Designing a nanobody against a HEPN domain-containing protein

This site on a HEPN domain-containing protein mixes aliphatic side chains, charged groups and exposed backbone across helices, strands and loops. The chemical problem is to cover the greasy surface while compensating polar groups for the water they lose.

Target sequence: MRTRDVDIHKAVDYLKRAEECKNAMYRSCDEREWNASVINAVHCAIAAADAFCIWKLGIRHAGERHEDAVRLFSQTAPEDDSIRKASKHLMELLNIKSESEYGENLMKEKNAILATKHAERLFDFVQNKILK

Starting nanobody: QVQLVESGGGLVRTGGSLRLSCAASGSISDDYVVKWYRQAPGLQREWIATIGVTGLKNYASSVEGRFTGSRENEETVYLYLNNLEPEDTAVYYCEVFDVETLKHYWGQGTQVTVSS

Predicted structure:
Amino acid sequence: MRTRDVDIHKAVDYLKRAEECKNAMYRSCDEREWNASVINAVHCAIAAADAFCIWKLGIRHAGERHEDAVRLFSQTAPEDDSIRKASKHLMELLNIKSESEYGENLMKEKNAILATKHAERLFDFVQNKILK
Amino acid sequence: QVQLVESGGGLVRTGGSLRLSCAASGSISDDYVVKWYRQAPGLQREWIATIGVTGLKNYASSVEGRFTGSRENEETVYLYLNNLEPEDTAVYYCEVFDVETLKHYWGQGTQVTVSS
């Protein structure tokens, strides 16, 4: 798969990007802007996953395939059972991303609530591992 | 499966230098990440260096400026240990992450002992 070397101390910068997306996700949800909330949840998840890959491996996913991004993330710490749950949160959000960007229908409140839960859980997992 | 073999450890006096190597006994993809660790008796394993796919290097603060990682070819990587101190006494391990197969490989370690 395609990857990019990233200086490990940059992991906190990617985590900051994830946090900014998380805050935008909440503001969009509060304003009942469901599509924007889902988009920001997905961006939060991608930035958080990149932060963790950089922290653990010094690389991030740089390809076009979301499946490869999930596979890379899940293999950063294969012995840690908690990565399995975090990988499922990432996978769910990337599936939602396809619907939100290319689907014919607008996102609804239930989509935004579900995306928010996945993004929060993935972000919290990553933040806890990086910042302890 | 692929086995990693570390070598180049030994006994050295304070201020001395060693070159550790990590060699694969099998086929690894062209794209891989190398990580170096060490473990002193009774302590947890400590990360000390990462060499990325394109050769970008990262070091723990405890060894930065004294240790240098390098990639000499597709099969062998090195860790140069300079200005060694007794606190550097440990078993040193390499880990390889193969970016194509998504597999982690570990060596058995090589002992470094630094005497005063």
């Amino acid at each position: 798969m395609r990857t990019r070397d990233v200086d490990i101390h940059k992991a906190v910068d990617y985590l900051k990007r994830a946090e900014e997306c998380k805050n935008a996700m909440y503001r969009s949800c509060d304003e009942r802007e469901w599509n924007a909330s889902v988009i920001n949840a997905v961006h939060c998840a991608i930035a958080a996953a990149d932060a963790f890959c950089i922290w653990k491996l010094g690389i991030r996913h740089a390809g076009e395939r979301h499946e490869d991004a999930v596979r890379l993330f899940s293999q950063t710490a294969p012995e840690d059972d908690s990565i399995r749950k975090a990988s499922k949160h990432l996978m769910e959000l990337l599936n939602i991303k396809s619907e939100s960007e290319y689907g014919e229908n607008l996102m609804k409140e239930k989509n935004a609530i579900l995306a928010t839960k996945h993004a929060e859980r993935l972000f919290d997992f990553v933040q806890n591992k990086i910042l302890k | 499966q692929v086995q990693l073999v570390e070598s180049g450890g030994g006994l050295v006096r304070t201020g001395g230098s060693l070159r550790l190597s990590c060699a694969a006994s099998g086929s690894i993809s062209d794209d891989y990440v190398v990580k170096w660790y060490r473990q002193a008796p009774g302590l947890q394993r400590e990360w000390i260096a990462t060499i990325g796919v394109t050769g970008l290097k990262n070091y723990a603060s405890s060894v930065e400026g004294r240790f240098t990682g390098s990639r000499e070819n597709e099969e062998t990587v090195y860790l140069y240990l300079n200005n060694l101190e007794p606190e550097d006494t440990a078993v040193y391990y390499c880990e390889v992450f193969d970016v194509e197969t998504l597999k982690h490989y570990w060596g058995q370690g090589t002992q470094v002992t630094v005497s005063s």

All structures and binding effects here come from a computer model, not from measurement. Residues are numbered sequentially along each chain, without an antibody numbering scheme. Each round makes swaps in the running best, initially the starting nanobody.

1. The binder takes proline in place of Val53 and asparagine in place of Leu56, both in CDR2. Predicted affinity rises, and both swaps are carried forward. Position 53 trades a backbone hydrogen bond to target Asp5 for packing against target Ile59. Leu56 lay across target Asp5, Val6 and Asp7, whereas asparagine stays against Asp5 and hydrogen-bonds to Asp7. An amide plausibly suits this acidic stretch, though neither swap is tested alone.

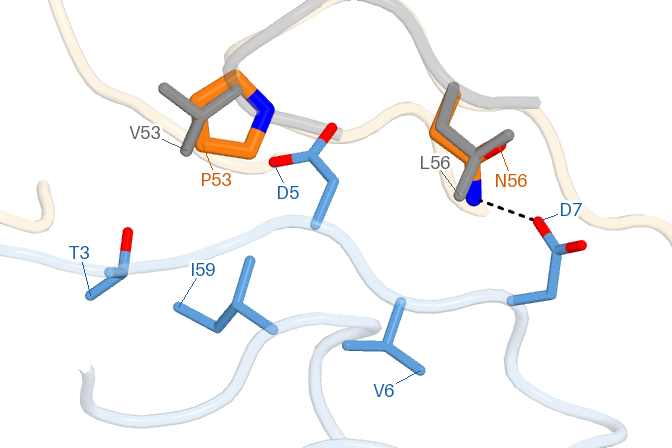
Proline in place of Val53 and asparagine in place of Leu56, with old side chains gray, new ones orange, and target Thr3, Asp5, Val6, Asp7 and Ile59 blue. Each close-up shows one of several predicted models, with close polar atoms joined by dashes; the description keeps to bonds found in a majority of the models.

2. With arginine in place of Lys35 in CDR1 and aspartate in place of Leu102 in CDR3, predicted affinity falls sharply. Lys35 donates a hydrogen bond to the backbone of target Lys56, and Leu102 rests on target Met1 and Arg71. The variant cannot be placed reliably, so disruption of either contact remains conjecture.

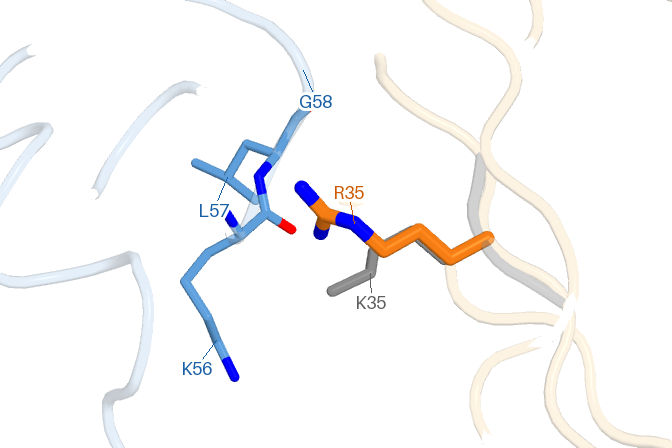
Arginine in place of Lys35, laid onto the earlier pose beside target Lys56, Leu57 and Gly58.

3. The sole swap is isoleucine in place of binder Leu102. Predicted affinity falls steeply. No dependable binding geometry emerges, but these residues are isomers, which suggests that packing against target Met1 and Arg71 depends on shape as well as hydrophobicity.

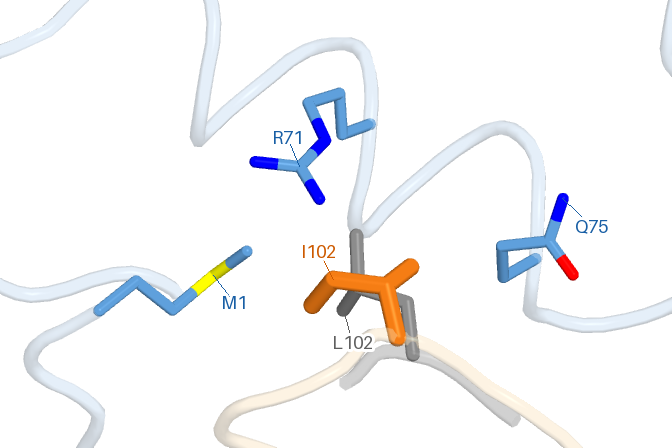
Isoleucine in place of Leu102, with target Met1, Arg71 and Gln75.

4. Serine goes in place of Thr54 in CDR2, and predicted affinity rises, giving a new running best. Threonine's side-chain hydrogen bond to target Asp5 disappears, while the backbone bond and packing persist. Binder Gly55 adds a backbone bond to Asp5, and Leu102 regains contact with target Gln75. Removing a methyl group may let the loop settle around the aspartate.

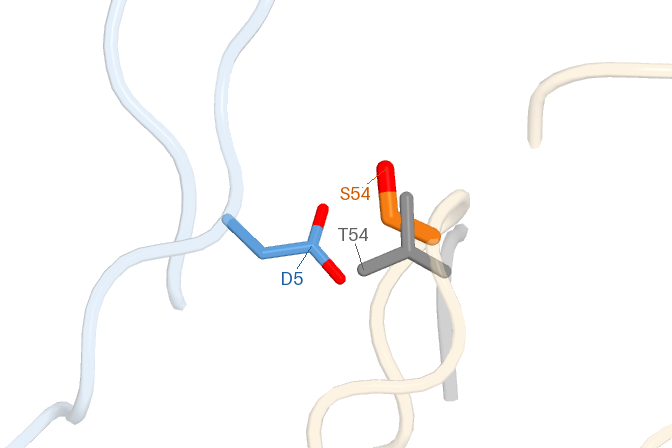
Serine in place of Thr54, beside target Asp5.

5. CDR3 receives tryptophan in place of Val99, and the result is a large fall in predicted affinity. Valine only grazes target Met1, Thr3 and Ile59. There may be too little room for an indole ring, although the variant's placement is too uncertain to tell.

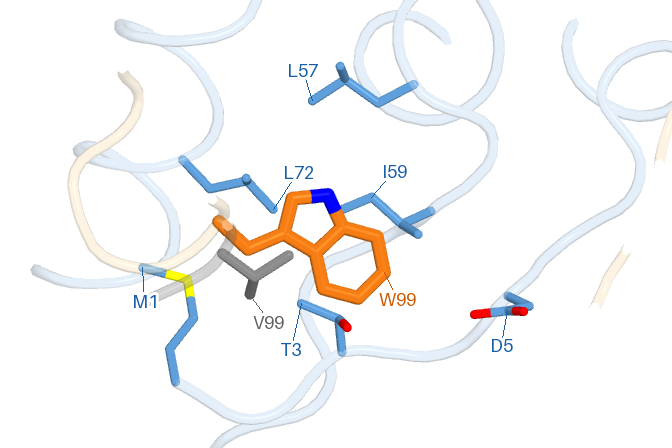
Tryptophan in place of Val99, laid onto the earlier pose with target Met1, Thr3, Asp5, Leu57, Ile59 and Leu72.

6. This round pairs alanine in place of Val33 in CDR1 with isoleucine in place of Thr50 in CDR2. Predicted affinity falls. Valine's packing against target Ile59 gives way to a faint touch on target Leu57, while position 50 still meets target Ile8. Binder Leu102 and His104 also lose contact with target Gln75 and Pro78, respectively. Thinner packing is a likely cause.

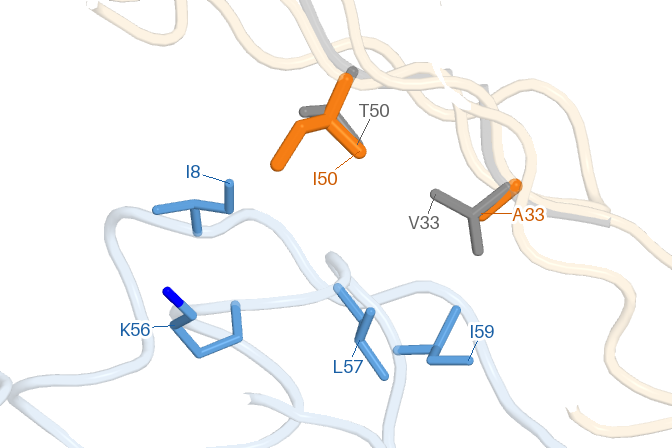
Alanine in place of Val33 and isoleucine in place of Thr50, with target Ile8, Lys56, Leu57 and Ile59.

7. When CDR2 carries leucine in place of Pro53 and arginine in place of Asn56, predicted affinity falls a long way. Leucine still reaches target Ile59 and makes a backbone bond to target Asp5. Arginine merely leans on target Asp7, losing asparagine's hydrogen bonds to both aspartates, and binder Gly55 releases Asp5. New bonds from binder Ser54 and Asn58 apparently fail to compensate.

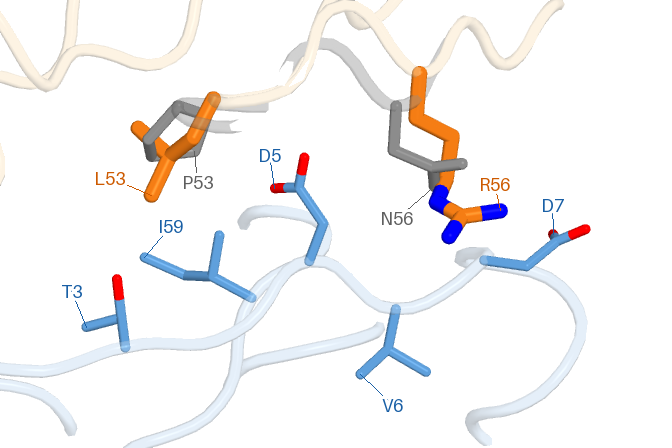
Leucine in place of Pro53 and arginine in place of Asn56, with target Thr3, Asp5, Val6, Asp7 and Ile59.

8. The same loop takes arginine in place of Pro53 and aspartate in place of Asn58. Predicted affinity falls heavily. Arginine gains a salt bridge to target Asp5 and a hydrogen bond to target Thr3, but binder Gly55 loses its bond and Val33 leaves target Ile59. Aspartate, lacking asparagine's side-chain donor, gives up a bond to the backbone of target Ile8. These losses may outweigh the new charge pair.

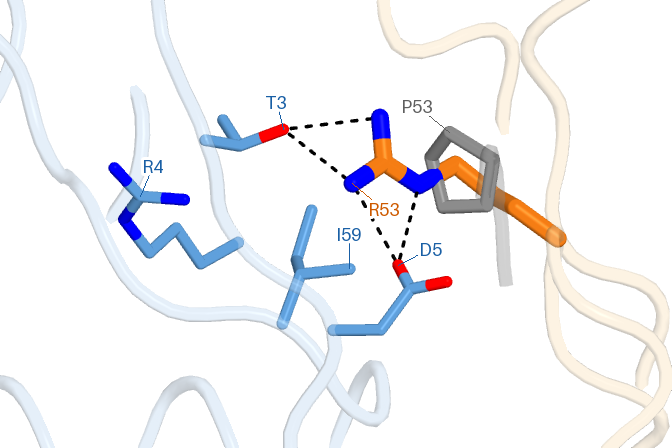
Arginine in place of Pro53, with target Thr3, Arg4, Asp5 and Ile59.

9. Threonine in place of binder Pro53, together with serine in place of Asn58, brings a sharp fall in predicted affinity. Serine preserves the bond to target Ile8 and adds one to target Asp7, which binder Asn56 releases. Threonine bonds to target Asp5 but abandons Ile59, and the Gly55 bond again disappears. The contacts cast suspicion on position 53 without isolating it.

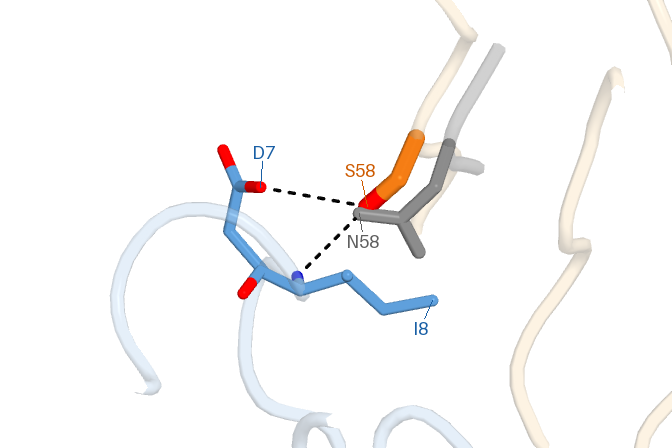
Serine in place of Asn58, with target Asp7 and Ile8.

10. In CDR1, threonine stands in place of Val33 and asparagine in place of Lys35. Predicted affinity falls greatly. With no trustworthy model of this complex, we can only infer that a hydroxyl suits target Ile59 poorly, or that asparagine is too short to reach the backbone of target Lys56.

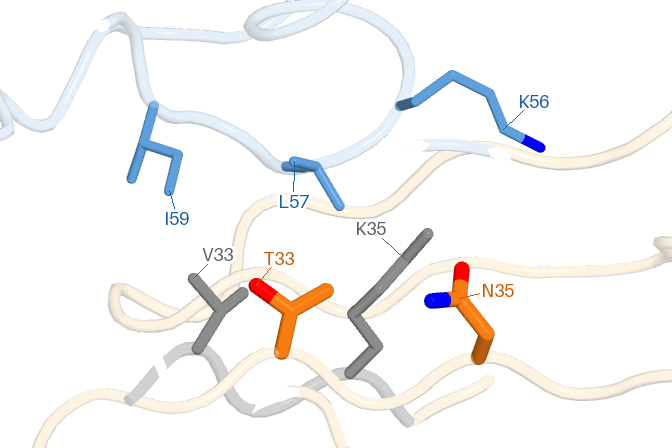
Threonine in place of Val33 and asparagine in place of Lys35, with target Lys56, Leu57 and Ile59.

11. Next come arginine in place of Asn56 and methionine in place of Asn58 in CDR2, and predicted affinity falls steeply. Arginine hydrogen-bonds to target Asp5, but the bond to Asp7 is gone. Methionine covers target Asp7 and Ile8 without bonding to the latter's backbone. Packing seems a poor substitute for these polar links.

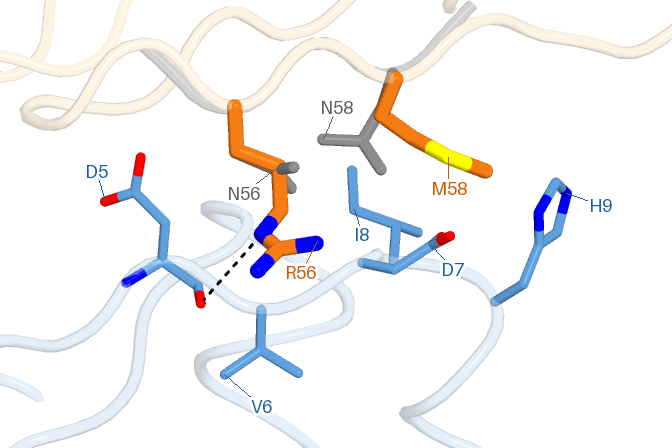
Arginine in place of Asn56 and methionine in place of Asn58, with target Asp5 through His9.

12. The swaps are leucine in place of Pro53 in CDR2 and tyrosine in place of Phe97 in CDR3. Predicted affinity falls far below that of the running best. Proline meets target Ile59, and Phe97 sits among target Leu57, Leu72 and Gln75, where burying a hydroxyl could be costly. The variant has no reliable pose, and either swap could be responsible.

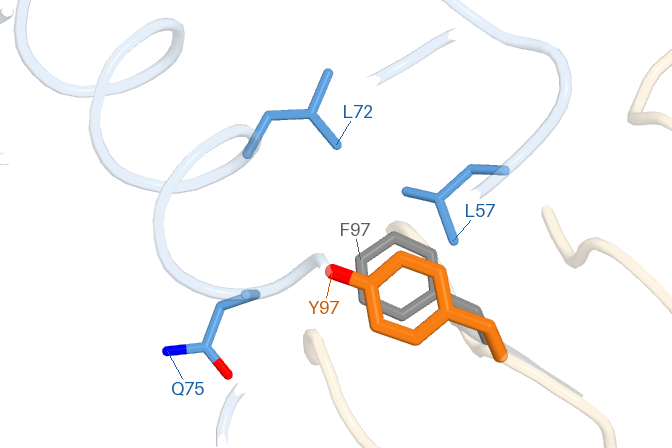
Tyrosine in place of Phe97, with target Leu57, Leu72 and Gln75.

13. With only valine in place of binder Asn58, predicted affinity falls sharply. Valine touches target Asp7, Ile8 and His9, but its side chain cannot hydrogen-bond to the Ile8 backbone. This single swap is the cleanest evidence so far that the bond matters.

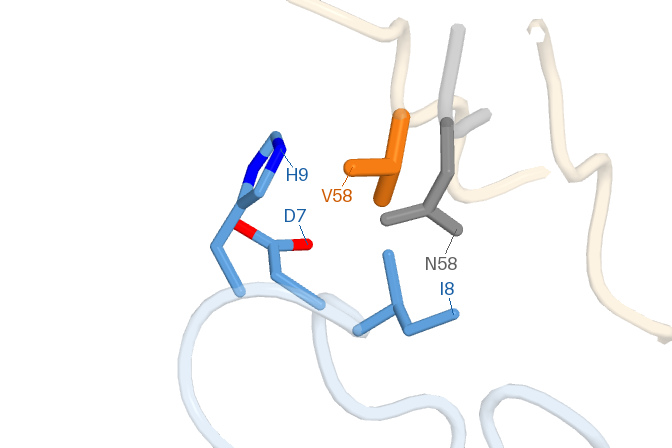
Valine in place of Asn58, with target Asp7, Ile8 and His9.

14. CDR3 gets valine in place of Leu102 and methionine in place of His104. Predicted affinity falls. Valine keeps target Met1, Arg71 and Gln75 but misses Leu72. Methionine forfeits histidine's bond to the Gln75 backbone and its packing against target Pro78, while binder Glu100 loses its bond to the Met1 backbone. The loop appears less well anchored.

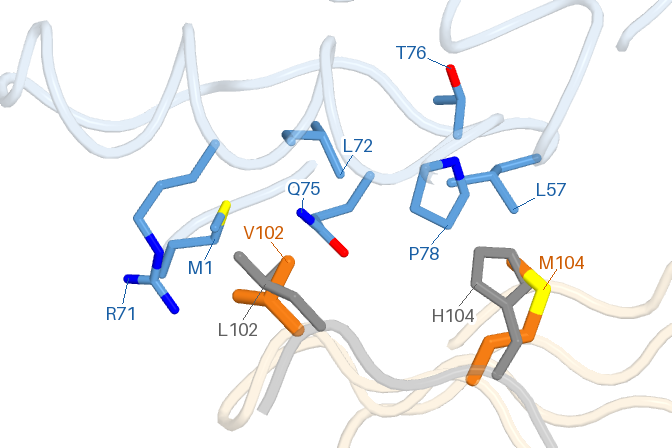
Valine in place of Leu102 and methionine in place of His104, with target Met1, Leu57, Arg71, Leu72, Gln75, Thr76 and Pro78.

15. Asparagine goes in place of Asp31 in CDR1, and serine in place of Asn58 in CDR2. Predicted affinity rises, and both are kept. Asp31 had no steady partner, whereas asparagine bonds to the backbone of target Met1. Serine retains the bond to target Ile8 and takes over target Asp7 from binder Asn56. Binder Trp47 and Tyr59 now engage target His9, and Val33 reaches target Leu57. Neither swap earns sole credit, but serine's presence here suggests that replacing proline drove the fall in round 9.

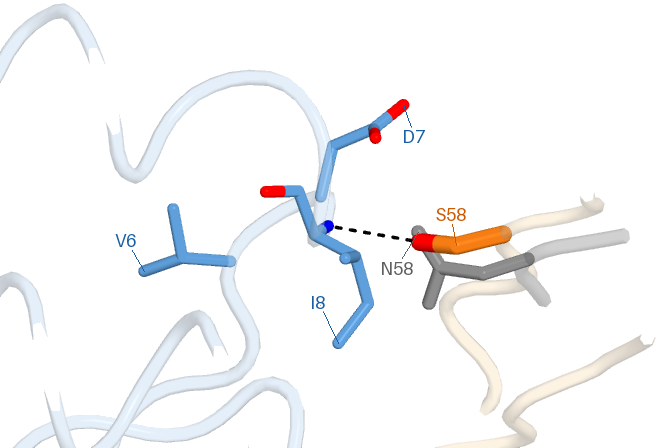
Serine in place of Asn58, with target Val6, Asp7 and Ile8.

The overall best comes from round 15 and carries Asn31, Pro53, Ser54, Asn56 and Ser58. Its interface is confidently modelled, and its predicted affinity is far above that of the start.

Final nanobody: QVQLVESGGGLVRTGGSLRLSCAASGSISDNYVVKWYRQAPGLQREWIATIGPSGNKSYASSVEGRFTGSRENEETVYLYLNNLEPEDTAVYYCEVFDVETLKHYWGQGTQVTVSS

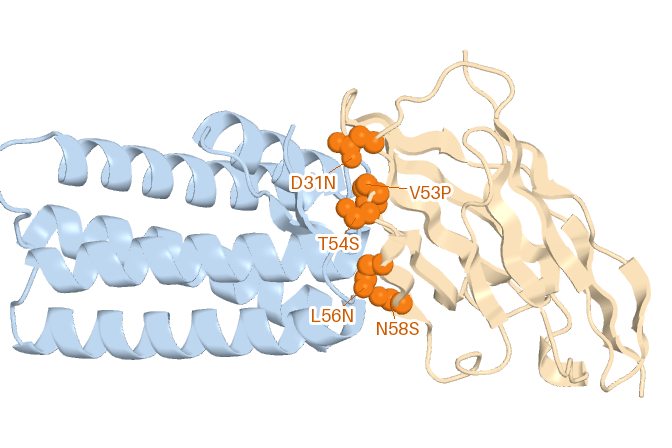
The final complex, with the target pale blue, the binder pale orange and side chains that differ from the start as orange spheres.

What does this target want from a binder? Along target Asp5 to His9, the predictions favor a compact, polar CDR2, with Ser54, Gly55 and Asn56 offering backbone hydrogen bonds to Asp5. They favor a small donor such as serine or asparagine at position 58 for the backbone of target Ile8, whose side chain meets binder Trp47 and Thr50. Proline appears preferred at 53, against target Ile59, although it is never varied alone.

Elsewhere, the predictions favor keeping the binder's nonpolar Val33, Phe97 and Leu102 over the patch around target Leu57, Ile59 and Leu72, with polar Asn31, Lys35, Glu100 and His104 bonding to target backbone. They disfavor tryptophan at 99, isoleucine at 102 and hydrophobic residues at 58. Every paired swap that introduces arginine also lowers predicted affinity, even beside the target's aspartates.